Student: The target is a DUF1934 domain-containing protein from a Clostridiales bacterium: MMKDVVISLHSTQNTGTDEEDTIDFSTDGMYTYDGENACITYLESEVTGLTGTRTSVIVMPDRVSVQRDGFITSRMFFMEGEKTSFLYDTPAGTATMSVRARSIKKDFNESGGTLELDYVLDLEHAVVSRNKLRLDIRQIGQ

The starting binder is a nanobody, numbered sequentially: QVQLVESGGGLVQVGGSLRLSCVVSGSVSIRGFMGWYRQAPGKRREMVADIIVNGRAFYAGSVKGRFTISRDNAKKTSYLQMNNVKPEDTGVYYCRLGLFHGYWGQGTQVTVSS

This is the structural model for those sequences.
Amino acid sequence: MMKDVVISLHSTQNTGTDEEDTIDFSTDGMYTYDGENACITYLESEVTGLTGTRTSVIVMPDRVSVQRDGFITSRMFFMEGEKTSFLYDTPAGTATMSVRARSIKKDFNESGGTLELDYVLDLEHAVVSRNKLRLDIRQIGQ
Amino acid sequence: QVQLVESGGGLVQVGGSLRLSCVVSGSVSIRGFMGWYRQAPGKRREMVADIIVNGRAFYAGSVKGRFTISRDNAKKTSYLQMNNVKPEDTGVYYCRLGLFHGYWGQGTQVTVSS
């Protein structure tokens, strides 16, 4: 049930401020859907500044998990209306990060779908940014 | 457009000191990591130091105690003070801005001579 897909990512940091910054990135990746959970896997590139990192996004009914392995290593959890904490692990040391998910919008089926996250990110107990992430997942050839 | 411009590289004798600067320009937030990485010939780019907006710094084991990273948020600038440099510190030094996605500078050469 693993399918080759195109993943389109639209990421905005510091939404609604004059320091707002946006990255658009498209890549090939792998997609699975079992009727309940969606799993999206792709390689990061120079466009995101994370060359050498594999990212896996697991969309479940009640949460979203984002796992990164390679240049950075982390596992983020998003639960709507909740604050979650996780470790951001680098060769030079480990920092504690937290997300406060303001909204999670998701719509997936056997052919792909969309994910939207709106969240506030803290690093070492200081607010870093309010961010939005949109993923669009389409089968190759669509 | 966001630009990161490194300066301060050059030739330095073993045991000497050098200060690198990275100026960030453009409409971009600096509240995440500002960092320094290096690449020696034939090796992968490696993290040297990172600093976050609250001033906490992280160092690779090979430079801890010899290098100091700092930031000037008003000037959107990070600094890498390199003291007691060794031959293995030779390489191209790149600054980086960001957290999950980020920006890289073009790099500045540091060469440690005996």

How does it sit?

Tutor: Its CDR3 loop lays Leu99 and Phe100 against a largely hydrophobic target patch around Tyr88, Met97 and Leu121. CDR1 reaches target Asn14 and Glu19, CDR2 meets Glu124, and the framework covers Phe71. All structures and binding effects here come from computation, not measurement.

Student: Take Asn54 to His, Phe58 to Leu and Phe100 to Arg. Asn54 grazes target Glu124, Phe58 contacts Gly93 and Ala95, and Phe100 sits in that patch. Should we anticipate weaker binding?

Tutor: Yes, weaker binding is predicted, with no reliable pose. Arg100 would bring charge into greasy surroundings near target Arg68, though any of the three could be responsible.

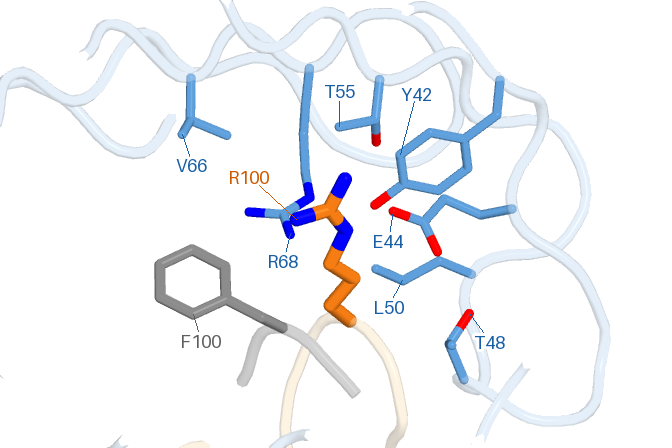
Phe100 to Arg, overlaid on the earlier pose near target Glu44, Leu50 and Arg68, with the old side chain gray, the new orange and the target blue. The close-ups each come from a single predicted structure, whose polar contacts are dashed; the description keeps to bonds found in a majority of the models.

Student: Leu99 touches target Tyr88, Met97 and Leu121. Would Leu99 to Ile bind less well?

Tutor: No, it is predicted to bind better and becomes the current lead. Ile99 keeps target Met97 and Leu121, loses Tyr88 and gains Val128, while binder Arg56 and His101 add hydrogen bonds. Isoleucine's branching may fit this surface better.

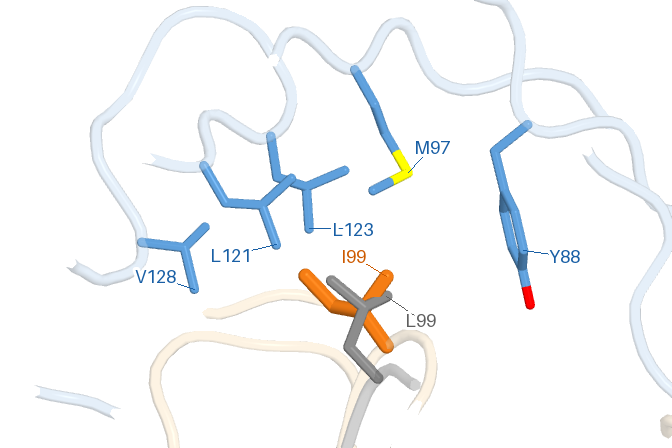
Leu99 to Ile, with target Tyr88, Met97, Leu121 and Val128.

Student: Arg56 forms a salt bridge with target Glu124, and Ile99 and Phe100 occupy the patch. Does combining Arg56 to Ile, Ile99 to Met and Phe100 to Gln retain, exceed or fall short of the current lead?

Tutor: It falls far short in the prediction, and its placement is uncertain. Losing both a charge pair and an aromatic ring probably hurts.

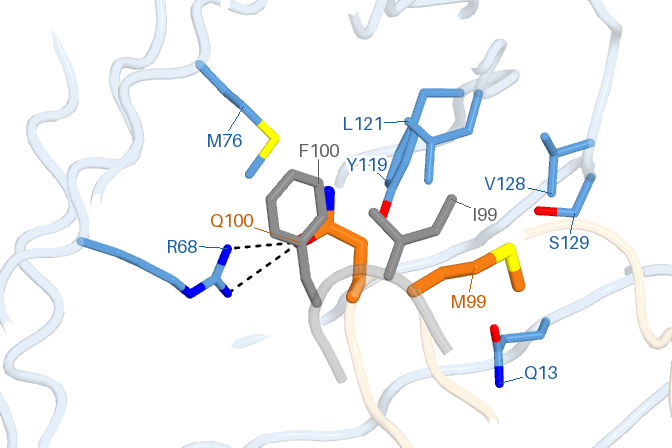
Phe100 to Gln and Ile99 to Met, with target Arg68, Met76 and Leu121.

Student: Say we make Ser27 to Asp, Phe58 to Glu and Phe100 to Thr. Ser27 skirts the target's acidic Asp18 to Asp21 stretch, and both rings keep their packing roles. Gain, loss or no real change?

Tutor: A large predicted loss, without a dependable pose. Small or charged side chains may replace the rings poorly, but the effects can't be separated.

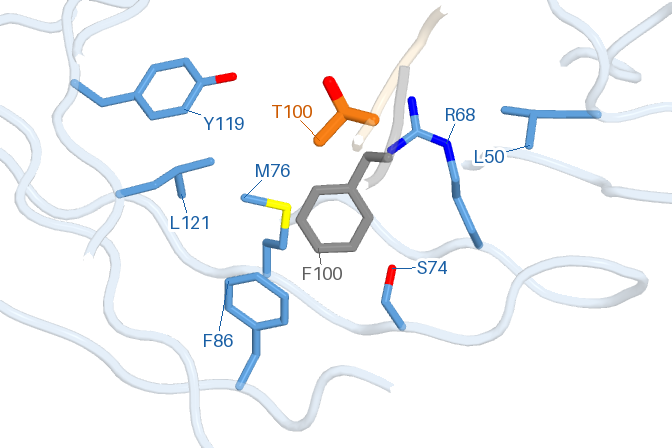
Phe100 to Thr, with target Arg68, Met76 and Phe86.

Student: Ile99 rests against target Met97, Leu121 and Val128. Is Ile99 to Gly an upgrade?

Tutor: No, a predicted downgrade, with no settled pose. Glycine likely leaves a hydrophobic gap and loosens the loop.

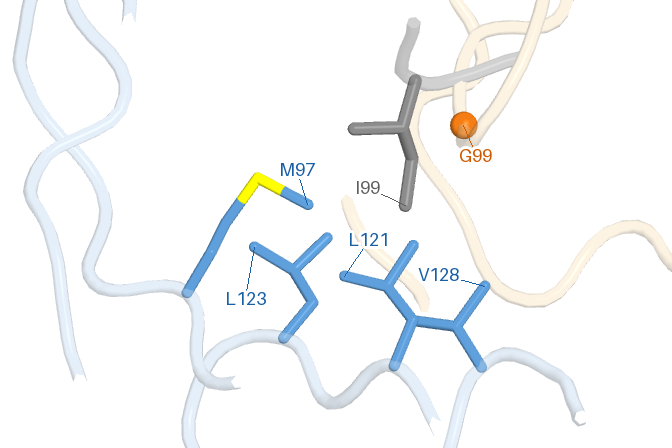
Ile99 to Gly, with target Met97, Leu121 and Val128.

Student: Phe33 contacts target Tyr88 and Leu123. Would you anticipate weaker binding from Phe33 to Tyr?

Tutor: Yes, weaker binding is expected, and the pose becomes doubtful. The added hydroxyl may lack room or a hydrogen-bond partner.

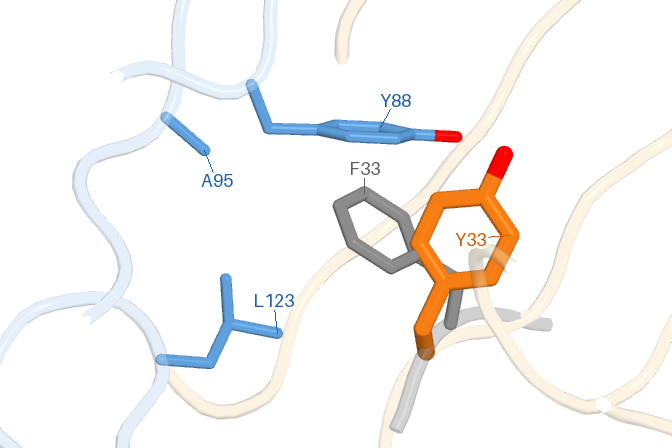
Phe33 to Tyr, overlaid on the earlier pose beside target Tyr88, Ala95 and Leu123.

Student: Would Ser27 to Asp alone, at the edge of the target's acidic stretch, bind less well?

Tutor: Yes, less well by prediction, with no trustworthy pose. The neighboring carboxylates plausibly repel the new one.

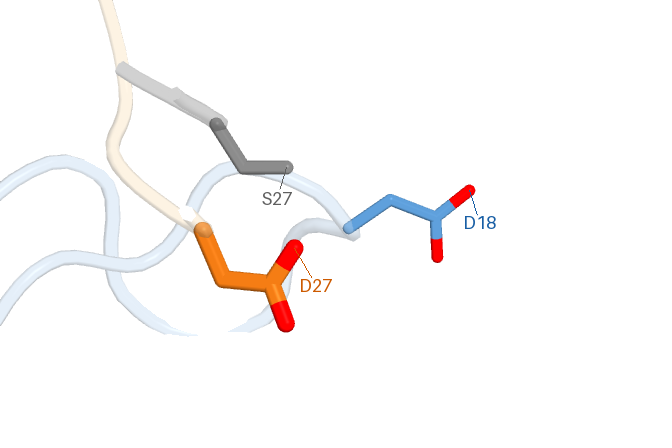
Ser27 to Asp, beside target Asp18.

Student: Arg31 touches target Val128, Arg56 pairs with Glu124, and Tyr103 hydrogen-bonds to Asp21. How does a mutant with Arg31 to Lys, Arg56 to Lys and Tyr103 to Thr compare with the current lead?

Tutor: It is predicted to fall far short, with no clear placement. Lysine keeps arginine's charge but offers fewer hydrogen bonds, and threonine lacks tyrosine's reach. Any of these could matter.

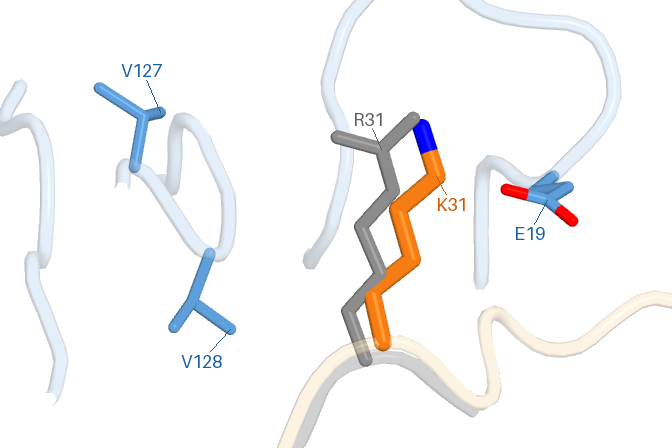
Arg31 to Lys, overlaid on the earlier pose near target Glu19, Val127 and Val128.

Student: Tyr59 only brushes target Ala92. Say we make Tyr59 to Met: gain, loss or no real change?

Tutor: A predicted gain, so this mutant becomes the current lead, keeping Ile99. Met59 also just brushes target Ala92, so the contacts don't explain it.

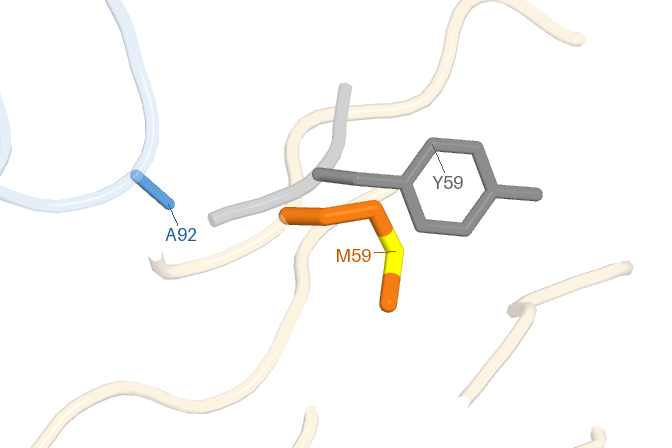
Tyr59 to Met, beside target Ala92.

Student: Tyr103 lies against target Asp21 and hydrogen-bonds to it. Is Tyr103 to Leu an upgrade?

Tutor: No, a computed downgrade. Leu103 makes no lasting contact, binder His101 loses target Leu50, and binder Trp104 loses Gly49 and Phe71. The tyrosine's hydrogen bond may steady this end of CDR3.

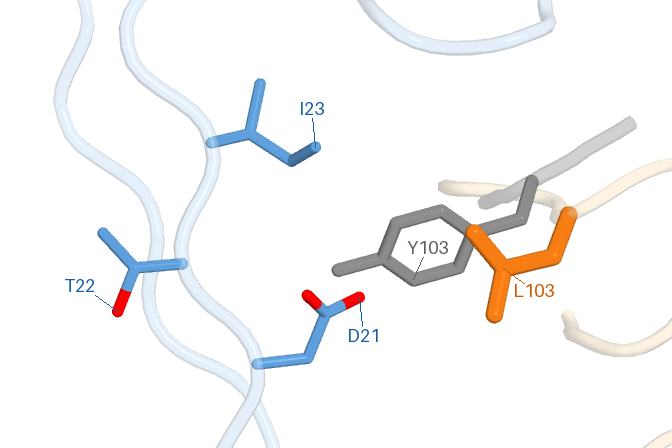
Tyr103 to Leu, with target Asp21, Thr22 and Ile23.

Student: Ser27 still skirts the target's acidic stretch. Should we anticipate weaker binding from Ser27 to Ala?

Tutor: No, comparable binding is predicted, and the current lead stays. Ala27 makes similarly faint contact, suggesting that aspartate's trouble is its charge rather than the missing hydroxyl.

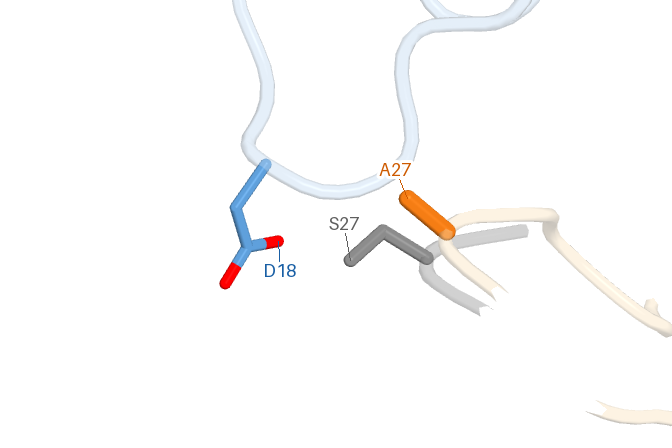
Ser27 to Ala, beside target Asp18.

Student: Gly32 lightly touches target Leu123 and Val128. Would Gly32 to Leu bind less well?

Tutor: Yes, far less well in the model, with no convincing pose. Leucine may be too long for the space.

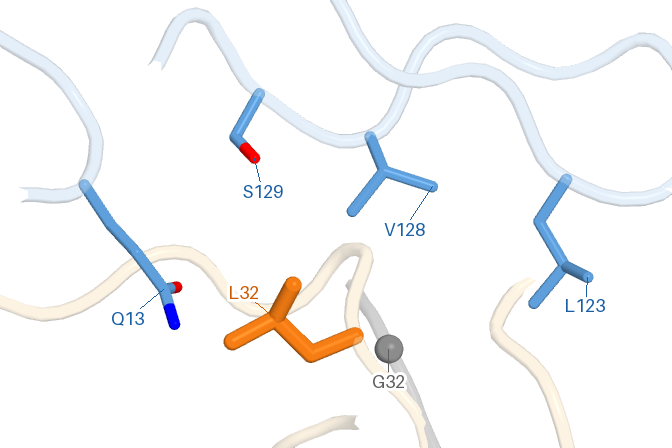
Gly32 to Leu, with target Gln13, Leu123 and Val128.

Student: Arg31 meets target Val128, Phe33 meets Tyr88 and Leu123, and Tyr103 holds Asp21. Do Arg31 to Leu, Phe33 to Asp and Tyr103 to Lys together retain, exceed or fall short of the current lead?

Tutor: They are predicted to fall far short, and the pose is unresolved. Aspartate against a hydrophobic surface is one suspect among the three.

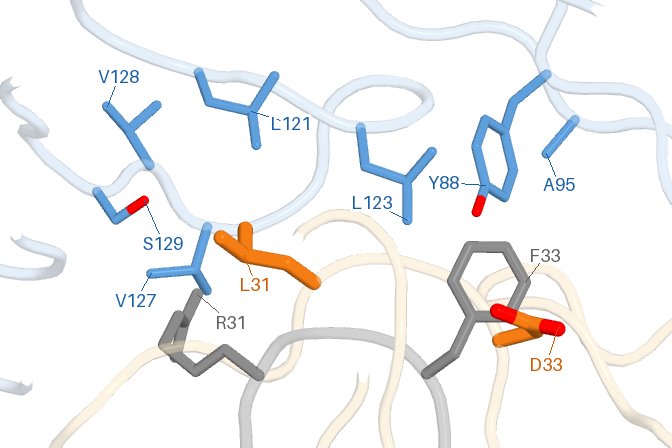
Phe33 to Asp and Arg31 to Leu, with target Tyr88, Leu123 and Val128.

Student: Ser29 contacts target Glu19, Gly32 grazes Leu123 and Val128, and His101 touches Leu9, Thr48 and Leu50. Say we make Ser29 to Asn, Gly32 to Val and His101 to Tyr. Gain, loss or no real change?

Tutor: A large predicted gain, making this the current lead. Asn29 hydrogen-bonds to target Asn14 and the Val128 backbone, Val32 still makes only faint contact, and Tyr101 nestles among Gln13, Ile23, Thr48 and Leu50. The amide and larger ring may both help, but no mutation can take sole credit.

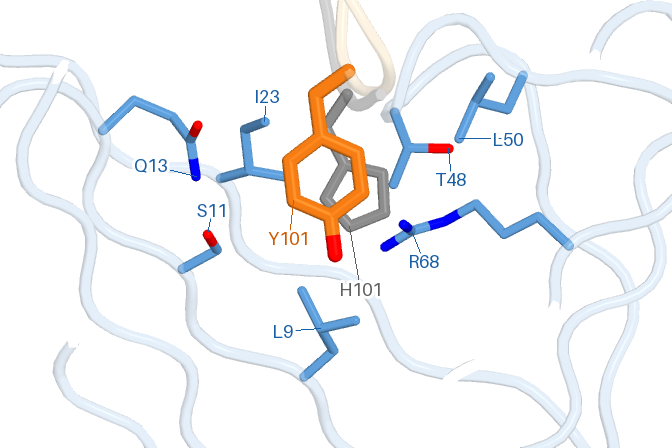
His101 to Tyr, with target Gln13, Ile23, Thr48 and Leu50.

Student: With Tyr101 among those four target residues, is Tyr101 to Thr an upgrade?

Tutor: No, a large predicted downgrade. Thr101 hydrogen-bonds to target Gln13 and keeps Ile23 but loses Thr48 and Leu50, and binder Arg96, Ile99 and Phe100 each shed a contact. Ring bulk seems to matter more than that hydrogen bond.

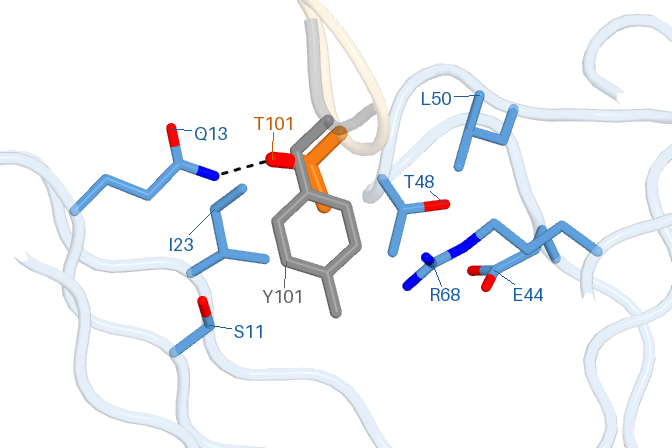
Tyr101 to Thr, with target Gln13, Ile23, Thr48 and Leu50.

Student: Which design is best overall?

Tutor: The one carrying Asn29, Val32, Met59, Ile99 and Tyr101, which has a confidently modelled interface and is predicted to bind far better than the start: QVQLVESGGGLVQVGGSLRLSCVVSGSVNIRVFMGWYRQAPGKRREMVADIIVNGRAFMAGSVKGRFTISRDNAKKTSYLQMNNVKPEDTGVYYCRLGIFYGYWGQGTQVTVSS

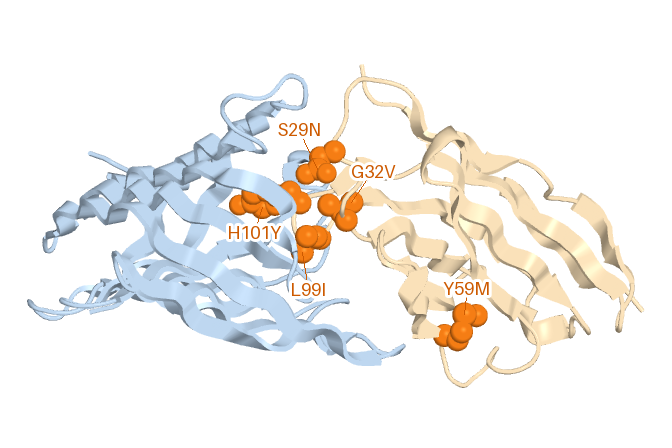
The final complex, target pale blue and binder pale orange, with side chains changed from the start as orange spheres.

Student: So what does this target want?

Tutor: The predictions favor a hydrophobic center, with binder Ile99 and Phe33 on the target's Tyr88 and Leu123 patch and Tyr101 against Ile23, Thr48 and Leu50. Phe100 and Phe58 also appear important, though they change only alongside other mutations.

Around that center, the modelled interface uses polar partners: binder Tyr103 for target Asp21, Asn29 for Asn14, Arg31 for Glu19, and Arg56 for Glu124. Methionine is favored at binder position 59 for unclear reasons.

In the binder, the predictions argue against aspartate at 27, tyrosine at 33, leucine at 32 or 103, and small side chains at 99 or 101.